Scientist: The target is the integrase DNA-binding domain-containing protein from Alcaligenaceae.
Target sequence: MGFPTDLKIRTLSSDAKEQLLNDGDGLYLRVRASSKSWLYRYKSGEKQIKIGLGAYPTVTLAMARALTKEANALRAQSIHPQDAR
Starting binder sequence: MSAFKRRLRALEASATTAEERDRATMYKLFRRLYSIFGPEFFTRENLERMESALPEDQREEFRRAAEEFRRDIAQ

Here is the predicted structure of the unmutated complex.
Amino acid sequence: MGFPTDLKIRTLSSDAKEQLLNDGDGLYLRVRASSKSWLYRYKSGEKQIKIGLGAYPTVTLAMARALTKEANALRAQSIHPQDAR
Amino acid sequence: MSAFKRRLRALEASATTAEERDRATMYKLFRRLYSIFGPEFFTRENLERMESALPEDQREEFRRAAEEFRRDIAQ
């Protein structure tokens, strides 16, 4: 697994370029020169949907993962053909 | 006007510790997620699963914010 741990996230910095680190399951950490924030991405039909989940460390890695897991589960229920009626 | 605005204003006005500021931020996030995913994201079962996935030192503040938010959306 190449995604940084909470300790490594605290020390991440991007000098001038934005970095987008993929935690999996649609969760990303956006690292800028002086800020870090969570991004949840998923596809809805042909569109890529992107939702900001808040700033690190206020929203922790554990919280961002929990939100992503529940959002994925809810979307799976909504797009299942037998349940979508 | 709305319970969400009153609750958020109260949380921000009373936040004096990092934990209290985190709770206000959590409530803002819940409001945003509610506008995107609707009330089905905030069932008791979903919130309990999220709480259980957190480190123990984050659970009490999450639970309080989640309970307050569920009461506000039930209004």
């Amino acid at each position: 697994m190449g995604f940084p741990t909470d300790l490594k996230i605290r020390t991440l910095s991007s000098d001038a370029k934005e970095q987008l680190l993929n935690d999996g399951d649609g969760l990303y950490l956006r690292v800028r020169a002086s800020s870090k924030s969570w991004l949840y991405r998923y596809k809805s039909g042909e569109k890529q949907i992107k939702i900001g989940l808040g700033a690190y460390p206020t929203v922790t890695l554990a919280m961002a993962r929990a939100l992503t897991k529940e959002a994925n589960a809810l979307r799976a229920q909504s797009i299942h053909p037998q349940d979508a009626r | 006007m709305s319970a969400f605005k009153r609750r958020l204003r109260a949380l921000e006005a009373s936040a004096t510790t990092a934990e209290e500021r985190d709770r206000a931020t959590m409530y803002k996030l819940f409001r945003r997620l509610y506008s995107i995913f609707g009330p089905e994201f905030f069932t008791r079962e979903n919130l309990e699963r999220m709480e259980s996935a957190l480190p123990e030192d984050q659970r009490e503040e999450f639970r309080r914010a989640a309970e307050e938010f569920r009461r506000d959306i039930a209004q």
Nothing here is measured: the structures are computed, and each mutation's effect is inferred from how a structure prediction model rates the interface. The first design carries R49K and M50N together, both in the binder's third helix. Arg49 packs against the target's Glu70 and forms a salt bridge with it, while Met50 sits on the target's Ala66, Leu67 and Glu70. What happens?

Colleague: The modelled interface deteriorates sharply, so the starting design remains the incumbent. The model can no longer place the binder with any assurance, which leaves no new contacts to read. Lysine keeps the positive charge at 49, so a likely factor is polar Asn50 replacing a greasy side chain over Ala66 and Leu67. The two mutations come together, though, and the blame can't be divided.

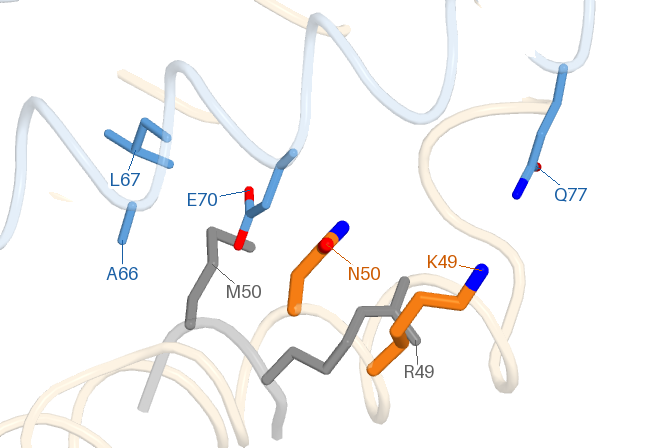
Close-up of R49K and M50N, with the old side chains in gray, the new ones in orange and the target's Ala66, Leu67, Glu70 and Gln77 in blue. Throughout, dashed lines are the polar contacts of just the one model drawn; the discussion ignores those that don't recur across predictions.

Scientist: Next is N46R alone, near the start of the same helix. Asn46 only grazes the target's Glu70. Does arginine change much?

Colleague: It is predicted to be helpful, and N46R is carried forward into the new incumbent. Arg46 now packs on the target's Glu70 and Leu74, forms a salt bridge with Glu70 and hydrogen-bonds to Gln77. The likely reason is charge: a long, positive side chain suits an acidic neighbor better than a short, neutral one.

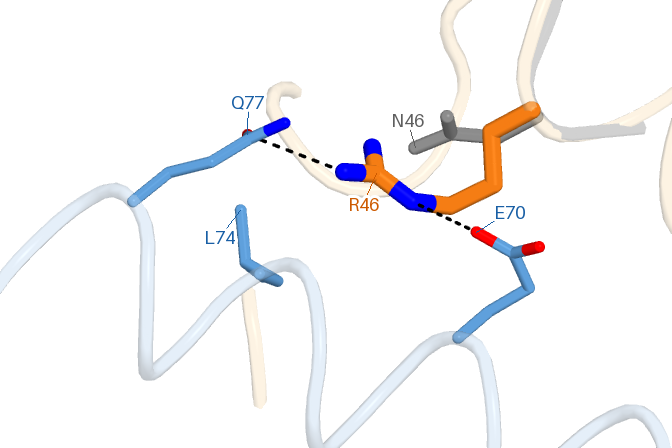
Close-up of N46R beside the target's Glu70, Leu74 and Gln77.

Scientist: Now the incumbent takes R46Y and M50N. Arg46 has the contacts you just listed, and Met50 still covers the target's Ala66, Leu67 and Glu70. How does this pair fare?

Colleague: Badly: the modelled interface deteriorates by a large margin, and the incumbent stays. Again the binder has no reliable placement, so neither new side chain can be assigned a contact. Tyrosine cannot supply arginine's positive charge, and asparagine is a poor match for a greasy surface. Either loss could contribute, and the design doesn't separate them.

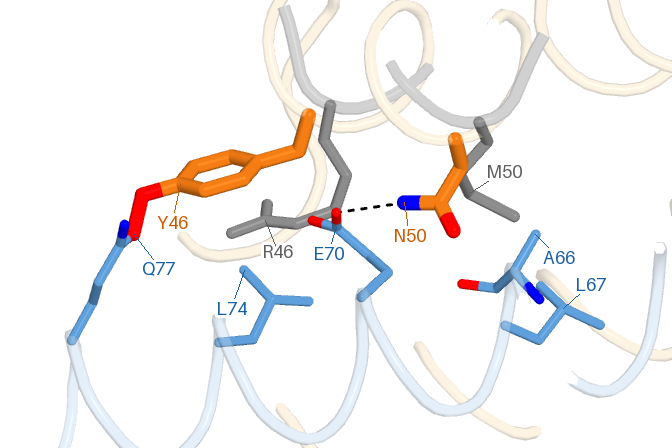
Close-up of R46Y and M50N, with the target's Ala66, Leu67, Glu70, Leu74 and Gln77.

Scientist: Then E40A by itself, in the loop after the second helix. Glu40 makes only marginal contact with the target's Leu74. Does removing its charge matter?

Colleague: The mutation is predicted to be harmless, with no real gain or loss, and the incumbent is kept. Ala40 has the same marginal contact with Leu74. The acid was probably contributing little here, so trimming it costs little.

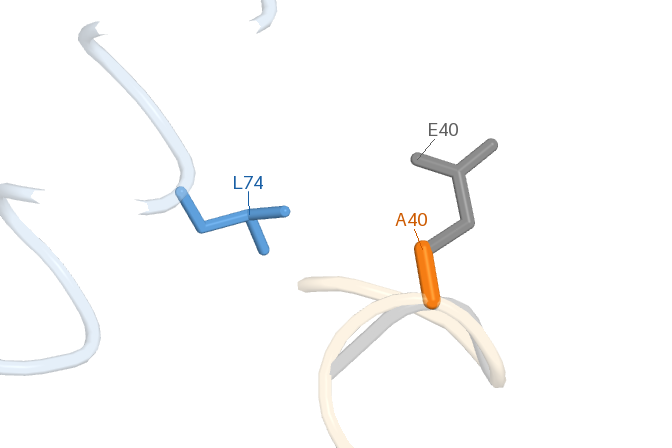
Close-up of E40A near the target's Leu74.

Scientist: The next design joins E12M to R46N. Glu12, in the first helix, has no lasting contact with the target. Arg46 holds its salt bridge to the target's Glu70, its hydrogen bond to Gln77 and its packing on Leu74. What do the predictions say?

Colleague: The modelled interface deteriorates, plainly though not drastically, and the incumbent stands. Met12 still finds no steady partner, and Asn46 is back to grazing Glu70. Losing the positive charge at 46 is the likelier cause, since that is where contacts vanish, but the Glu12 change can't be fully excluded.

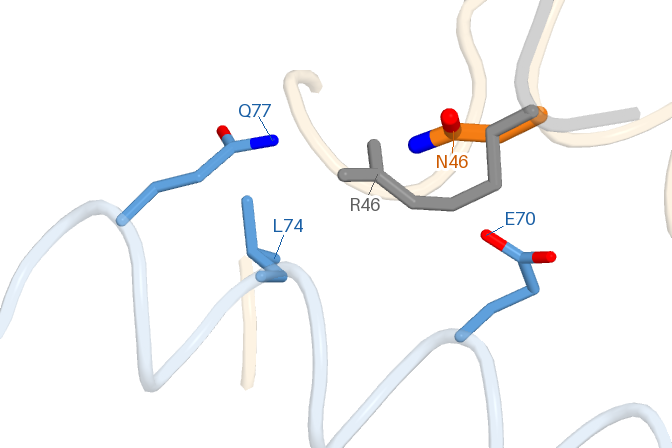
Close-up of R46N, with the target's Glu70, Leu74 and Gln77.

Scientist: Now two conservative swaps, I36L and F62Y. Ile36, in the second helix, packs on the target's Ile51; Phe62, in the fourth, packs on the target's Met63. Can the interface tell the difference?

Colleague: Apparently so: the pair is predicted to be harmful, and the incumbent is unchanged. Yet Leu36 still packs on Ile51, Tyr62 still packs on Met63, and the binder's Phe37 even picks up the target's Tyr42. The contacts don't explain the decline, and nothing shows which mutation is responsible.

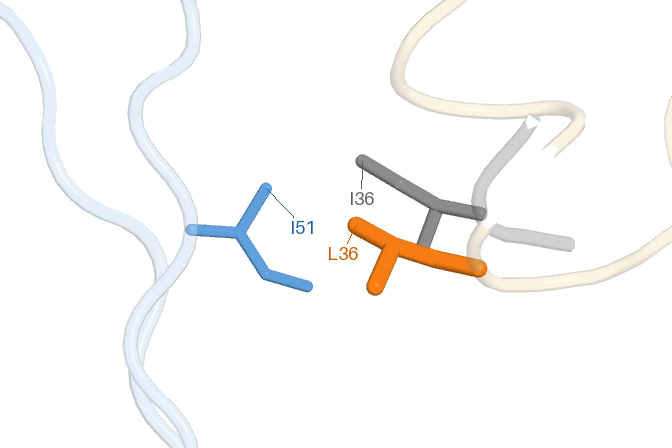
Close-up of I36L against the target's Ile51.

Scientist: F41L and F62D come next. Phe41, in the loop after the second helix, packs on the target's Glu70, Ala71 and Leu74. Phe62 still rests on the target's Met63. What becomes of them?

Colleague: The modelled interface collapses, and the incumbent holds its place. With no trustworthy pose, neither Leu41 nor Asp62 has contacts to report. The design replaces a broad aromatic ring with a smaller side chain and puts a charge where a greasy one met methionine. Both are plausible liabilities, but they are tested only together.

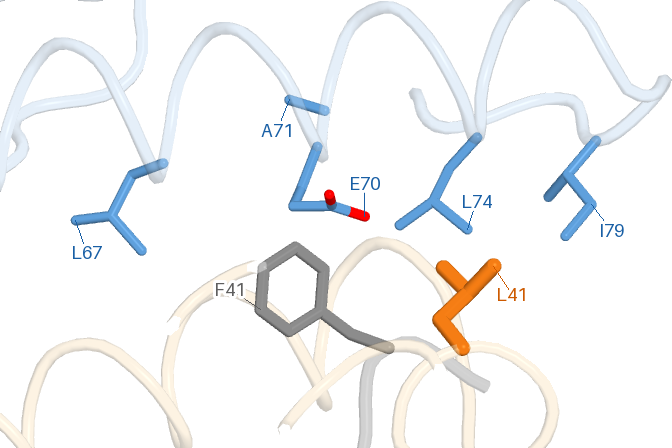
Close-up of F41L, with the target's Leu67, Glu70, Ala71, Leu74 and Ile79.

Scientist: The next pair is L29P and A53L. Leu29, in the second helix, packs on the target's Leu67, and Ala53, late in the third, just brushes the target's Ala66. Proline inside a helix looks risky in general. Is it here?

Colleague: The modelled interface improves, and both mutations enter the incumbent. Pro29 now packs on the target's Leu53, and Leu53 of the binder packs on the target's Ala66. Elsewhere the binder's Leu33 gains the target's Leu53, Phe37 gains Tyr42 and Glu40 gains Leu74, while Phe62 lets go of Met63. Extra greasy surface at binder position 53 is a reasonable explanation, though the pair doesn't reveal what proline contributes.

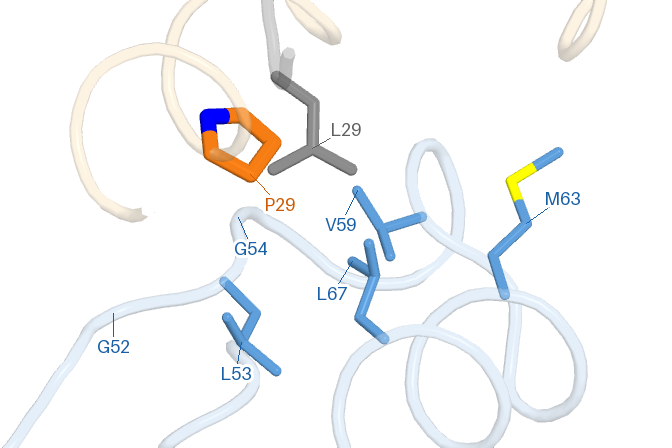
Close-up of L29P, with the target's Gly52, Leu53, Gly54, Val59, Met63 and Leu67.

Scientist: Then F37A alone, at the end of the second helix. Phe37 reaches the target's Tyr42, Ile51, Ala71, Leu74 and Arg75. How much does the ring matter?

Colleague: Enough that the modelled interface deteriorates clearly without it; the incumbent remains. Ala37 just touches Leu74. The binder's Phe30 gains the target's Leu67 and Arg32 gains Ile51, but Leu33 loses Leu53. As this is a single mutation, the loss traces to position 37, probably because alanine is too small to fill the ring's place.

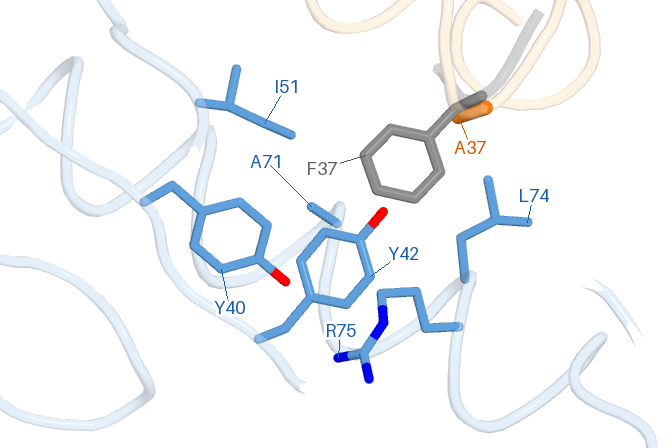
Close-up of F37A, with the target's Tyr40, Tyr42, Ile51, Ala71, Leu74 and Arg75.

Scientist: Next, R46L and Q58I go in together. Arg46 packs on the target's Glu70 and Leu74 and keeps its salt bridge to Glu70. Gln58, at the start of the fourth helix, packs on and hydrogen-bonds to the target's Thr60. Do greasy replacements serve?

Colleague: No, they are predicted to be very harmful as a pair, and the incumbent stays. The binder shifts on the target. Leu46 still packs on Glu70 but has no salt bridge, and Ile58 has no steady contact. Arg49 also loses Glu70, while Met50 trades Ala66 and Glu70 for Met63. Both replacements give up polar partners, which may be the reason, but their shares are unknown.

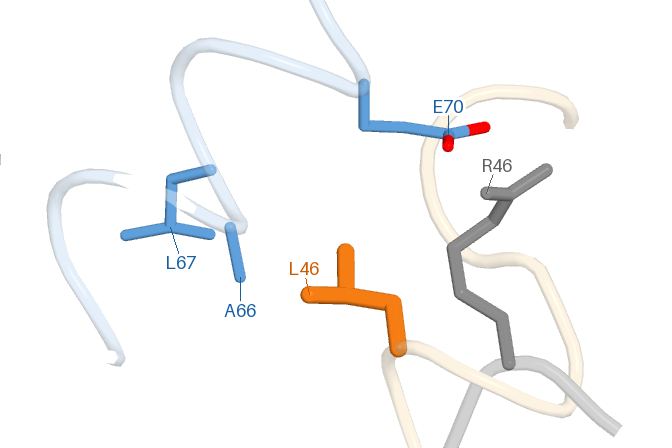
Close-up of R46L, the old binder laid onto the new pose, with the target's Ala66, Leu67 and Glu70.

Scientist: The following design has F30E and E40W. Phe30, in the second helix, makes slight contact with the target's Leu67, and Glu40 now packs on the target's Leu74. Where does that lead?

Colleague: To a severe deterioration of the modelled interface, with the incumbent retained. The model settles on no dependable arrangement, so the new contacts are unknown. A charged Glu30 near greasy Leu67 is one plausible problem, and bulky Trp40 may be another; the pair leaves that open.

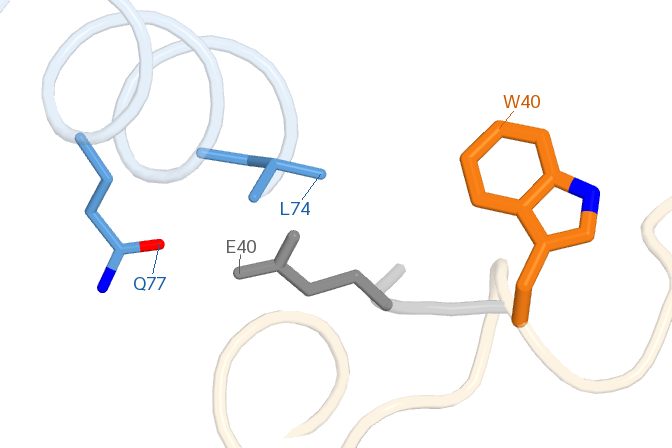
Close-up of E40W, the variant laid onto the earlier design's pose, with the target's Leu74 and Gln77.

Scientist: Now E40Q with R46M. Glu40 packs on the target's Leu74; Arg46 has its salt bridge to the target's Glu70 and packs on Leu74 too. Can a long, uncharged side chain stand in for arginine?

Colleague: Not on this evidence: the modelled interface deteriorates greatly, and the incumbent survives. Gln40 keeps Leu74, whereas Met46 packs only on Glu70, without the salt bridge. Arg49 loses Glu70, and Phe37 loses the target's Ile51. The missing charge at 46 is the likelier cause, given that position 40 keeps its contact, though this is still a double change.

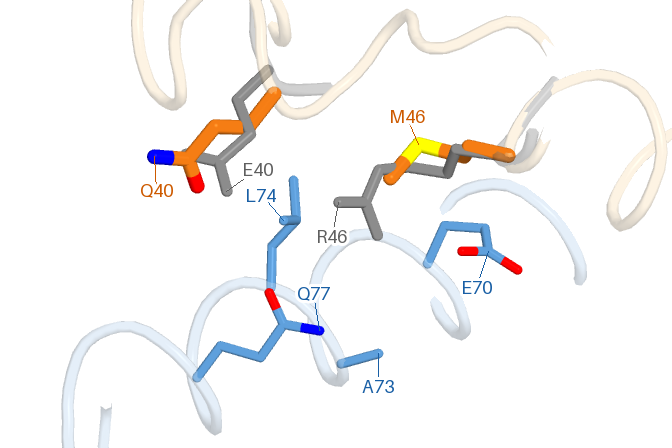
Close-up of E40Q and R46M, with the target's Glu70, Ala73, Leu74 and Gln77.

Scientist: I36A and S52R are next. Ile36 packs on the target's Ile51, and Ser52, in the third helix, has no steady target contact. What does the pair do?

Colleague: The modelled interface improves, and both mutations join the incumbent. Ala36 only skims the target's Tyr42 and Ile51, and Arg52 still touches nothing steadily. The listed contacts therefore don't account for the gain. At most, they suggest that bulk at position 36 is dispensable.

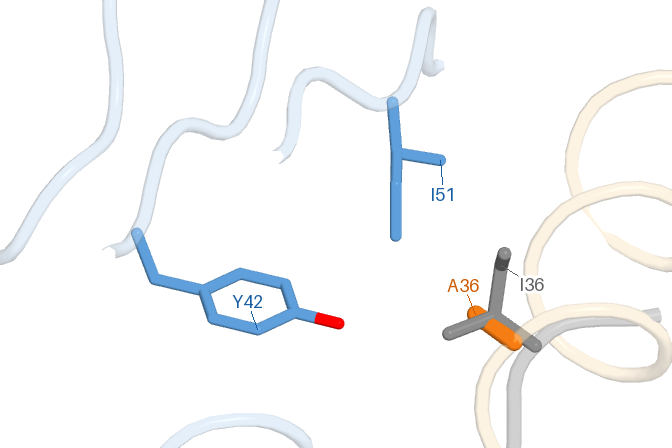
Close-up of I36A, with the target's Tyr42 and Ile51.

Scientist: Then Q58E alone. Gln58 hydrogen-bonds to the target's Thr60 and packs on both Thr60 and Met63. Does adding a negative charge matter?

Colleague: It is predicted to be harmless, leaving the interface about as it was, and the incumbent is kept. Glu58 retains the hydrogen bond and the packing on Thr60, losing only Met63. Both side chains are polar and similar in size, which probably explains the tolerance.

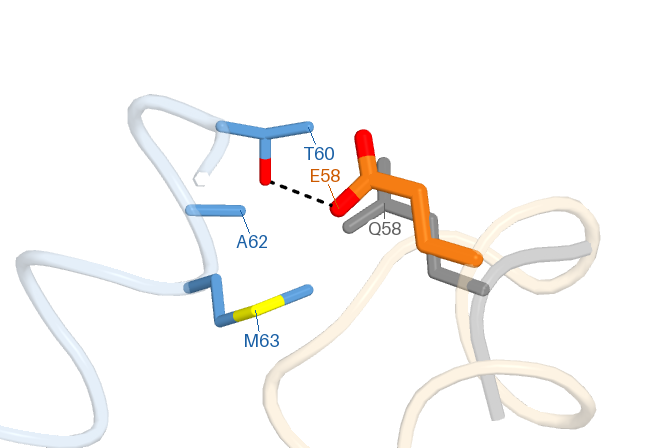
Close-up of Q58E, with the target's Thr60, Ala62 and Met63.

Scientist: Next come R23F, at the start of the second helix, and I73M, near the end of the fourth. Neither Arg23 nor Ile73 has a steady target contact. Is there any effect?

Colleague: Nothing appreciable; the pair looks neutral, and the incumbent stays. Phe23 and Met73 find no steady contact either. Side chains away from the target probably have little direct say in the interface.

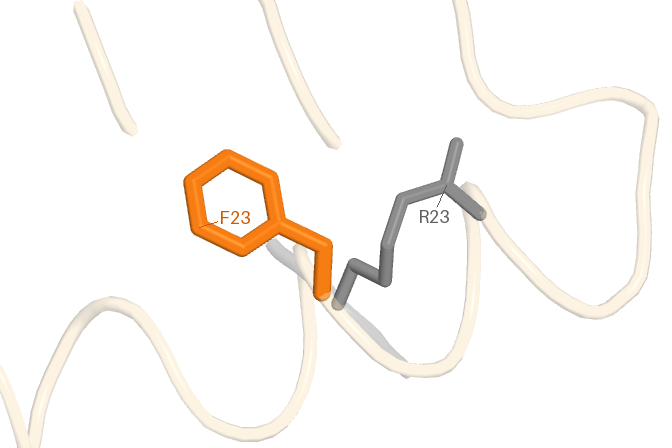
Close-up of R23F, where no target residue lies close enough to be drawn.

Scientist: Now R46E alone, which reverses the charge. Arg46 packs on the target's Glu70 and Leu74, with the salt bridge to Glu70. What follows?

Colleague: The modelled interface deteriorates drastically, and the incumbent is not replaced. The binder shifts, Glu46 has no steady contact, and Met26 gains the target's Leu67. Like charges repel, so an acid facing Glu70 is the probable reason. Here the mutation stands alone, so the effect belongs to position 46.

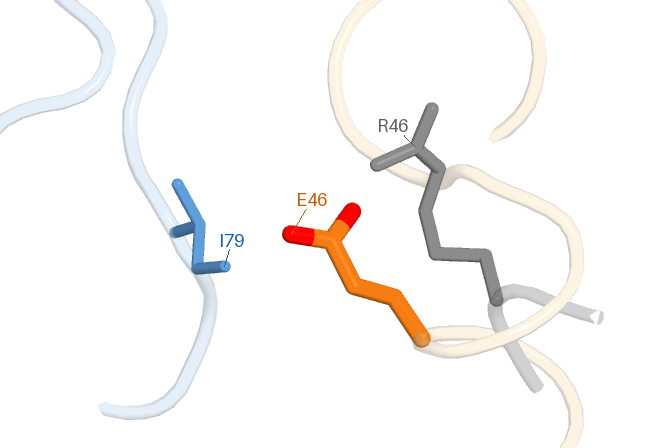
Close-up of R46E, the old binder laid onto the new pose, with the target's Ile79.

Scientist: So which design finishes best?

Colleague: The incumbent carrying N46R, L29P, A53L, I36A and S52R, predicted to be far better than the start.
Final binder sequence: MSAFKRRLRALEASATTAEERDRATMYKPFRRLYSAFGPEFFTRERLERMERLLPEDQREEFRRAAEEFRRDIAQ

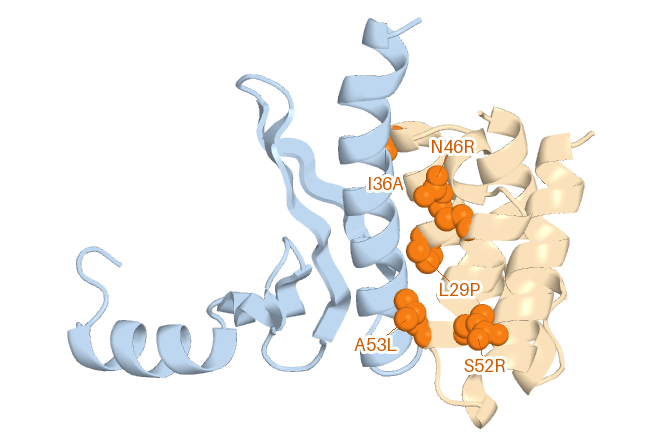
The whole final complex, with the target in pale blue, the binder in pale orange and the side chains that differ from the start as orange spheres.

Scientist: What does this target want from a binder, then?

Colleague: The predictions favor a positive charge facing the target's Glu70. Arginine at 46 is the best-supported choice: adding it alone helps, reversing its charge alone does great harm, and the asparagine, tyrosine, leucine and methionine versions all fare worse, albeit alongside other mutations. Arg49 also pairs with Glu70, but its own importance is never isolated.

They also favor greasy side chains over the target's hydrophobic patches. Phe37 needs its large ring across Tyr42, Ile51 and Leu74, as the alanine swap shows. Keeping Phe41 and Met50 is prudent, since every design that changes them fails, though always with a partner mutation. Leucine at 53 and proline at 29 are favored as a pair, not as separate rules.

Position 58 seems to want a polar side chain that can reach Thr60; glutamine and glutamate both serve, while isoleucine appears only in a failing pair. Position 36 tolerates alanine, and position 40 tolerates it too, at least before Glu40 packs on Leu74. Above all, the predictions advise against placing an acid opposite Glu70 or shaving down Phe37.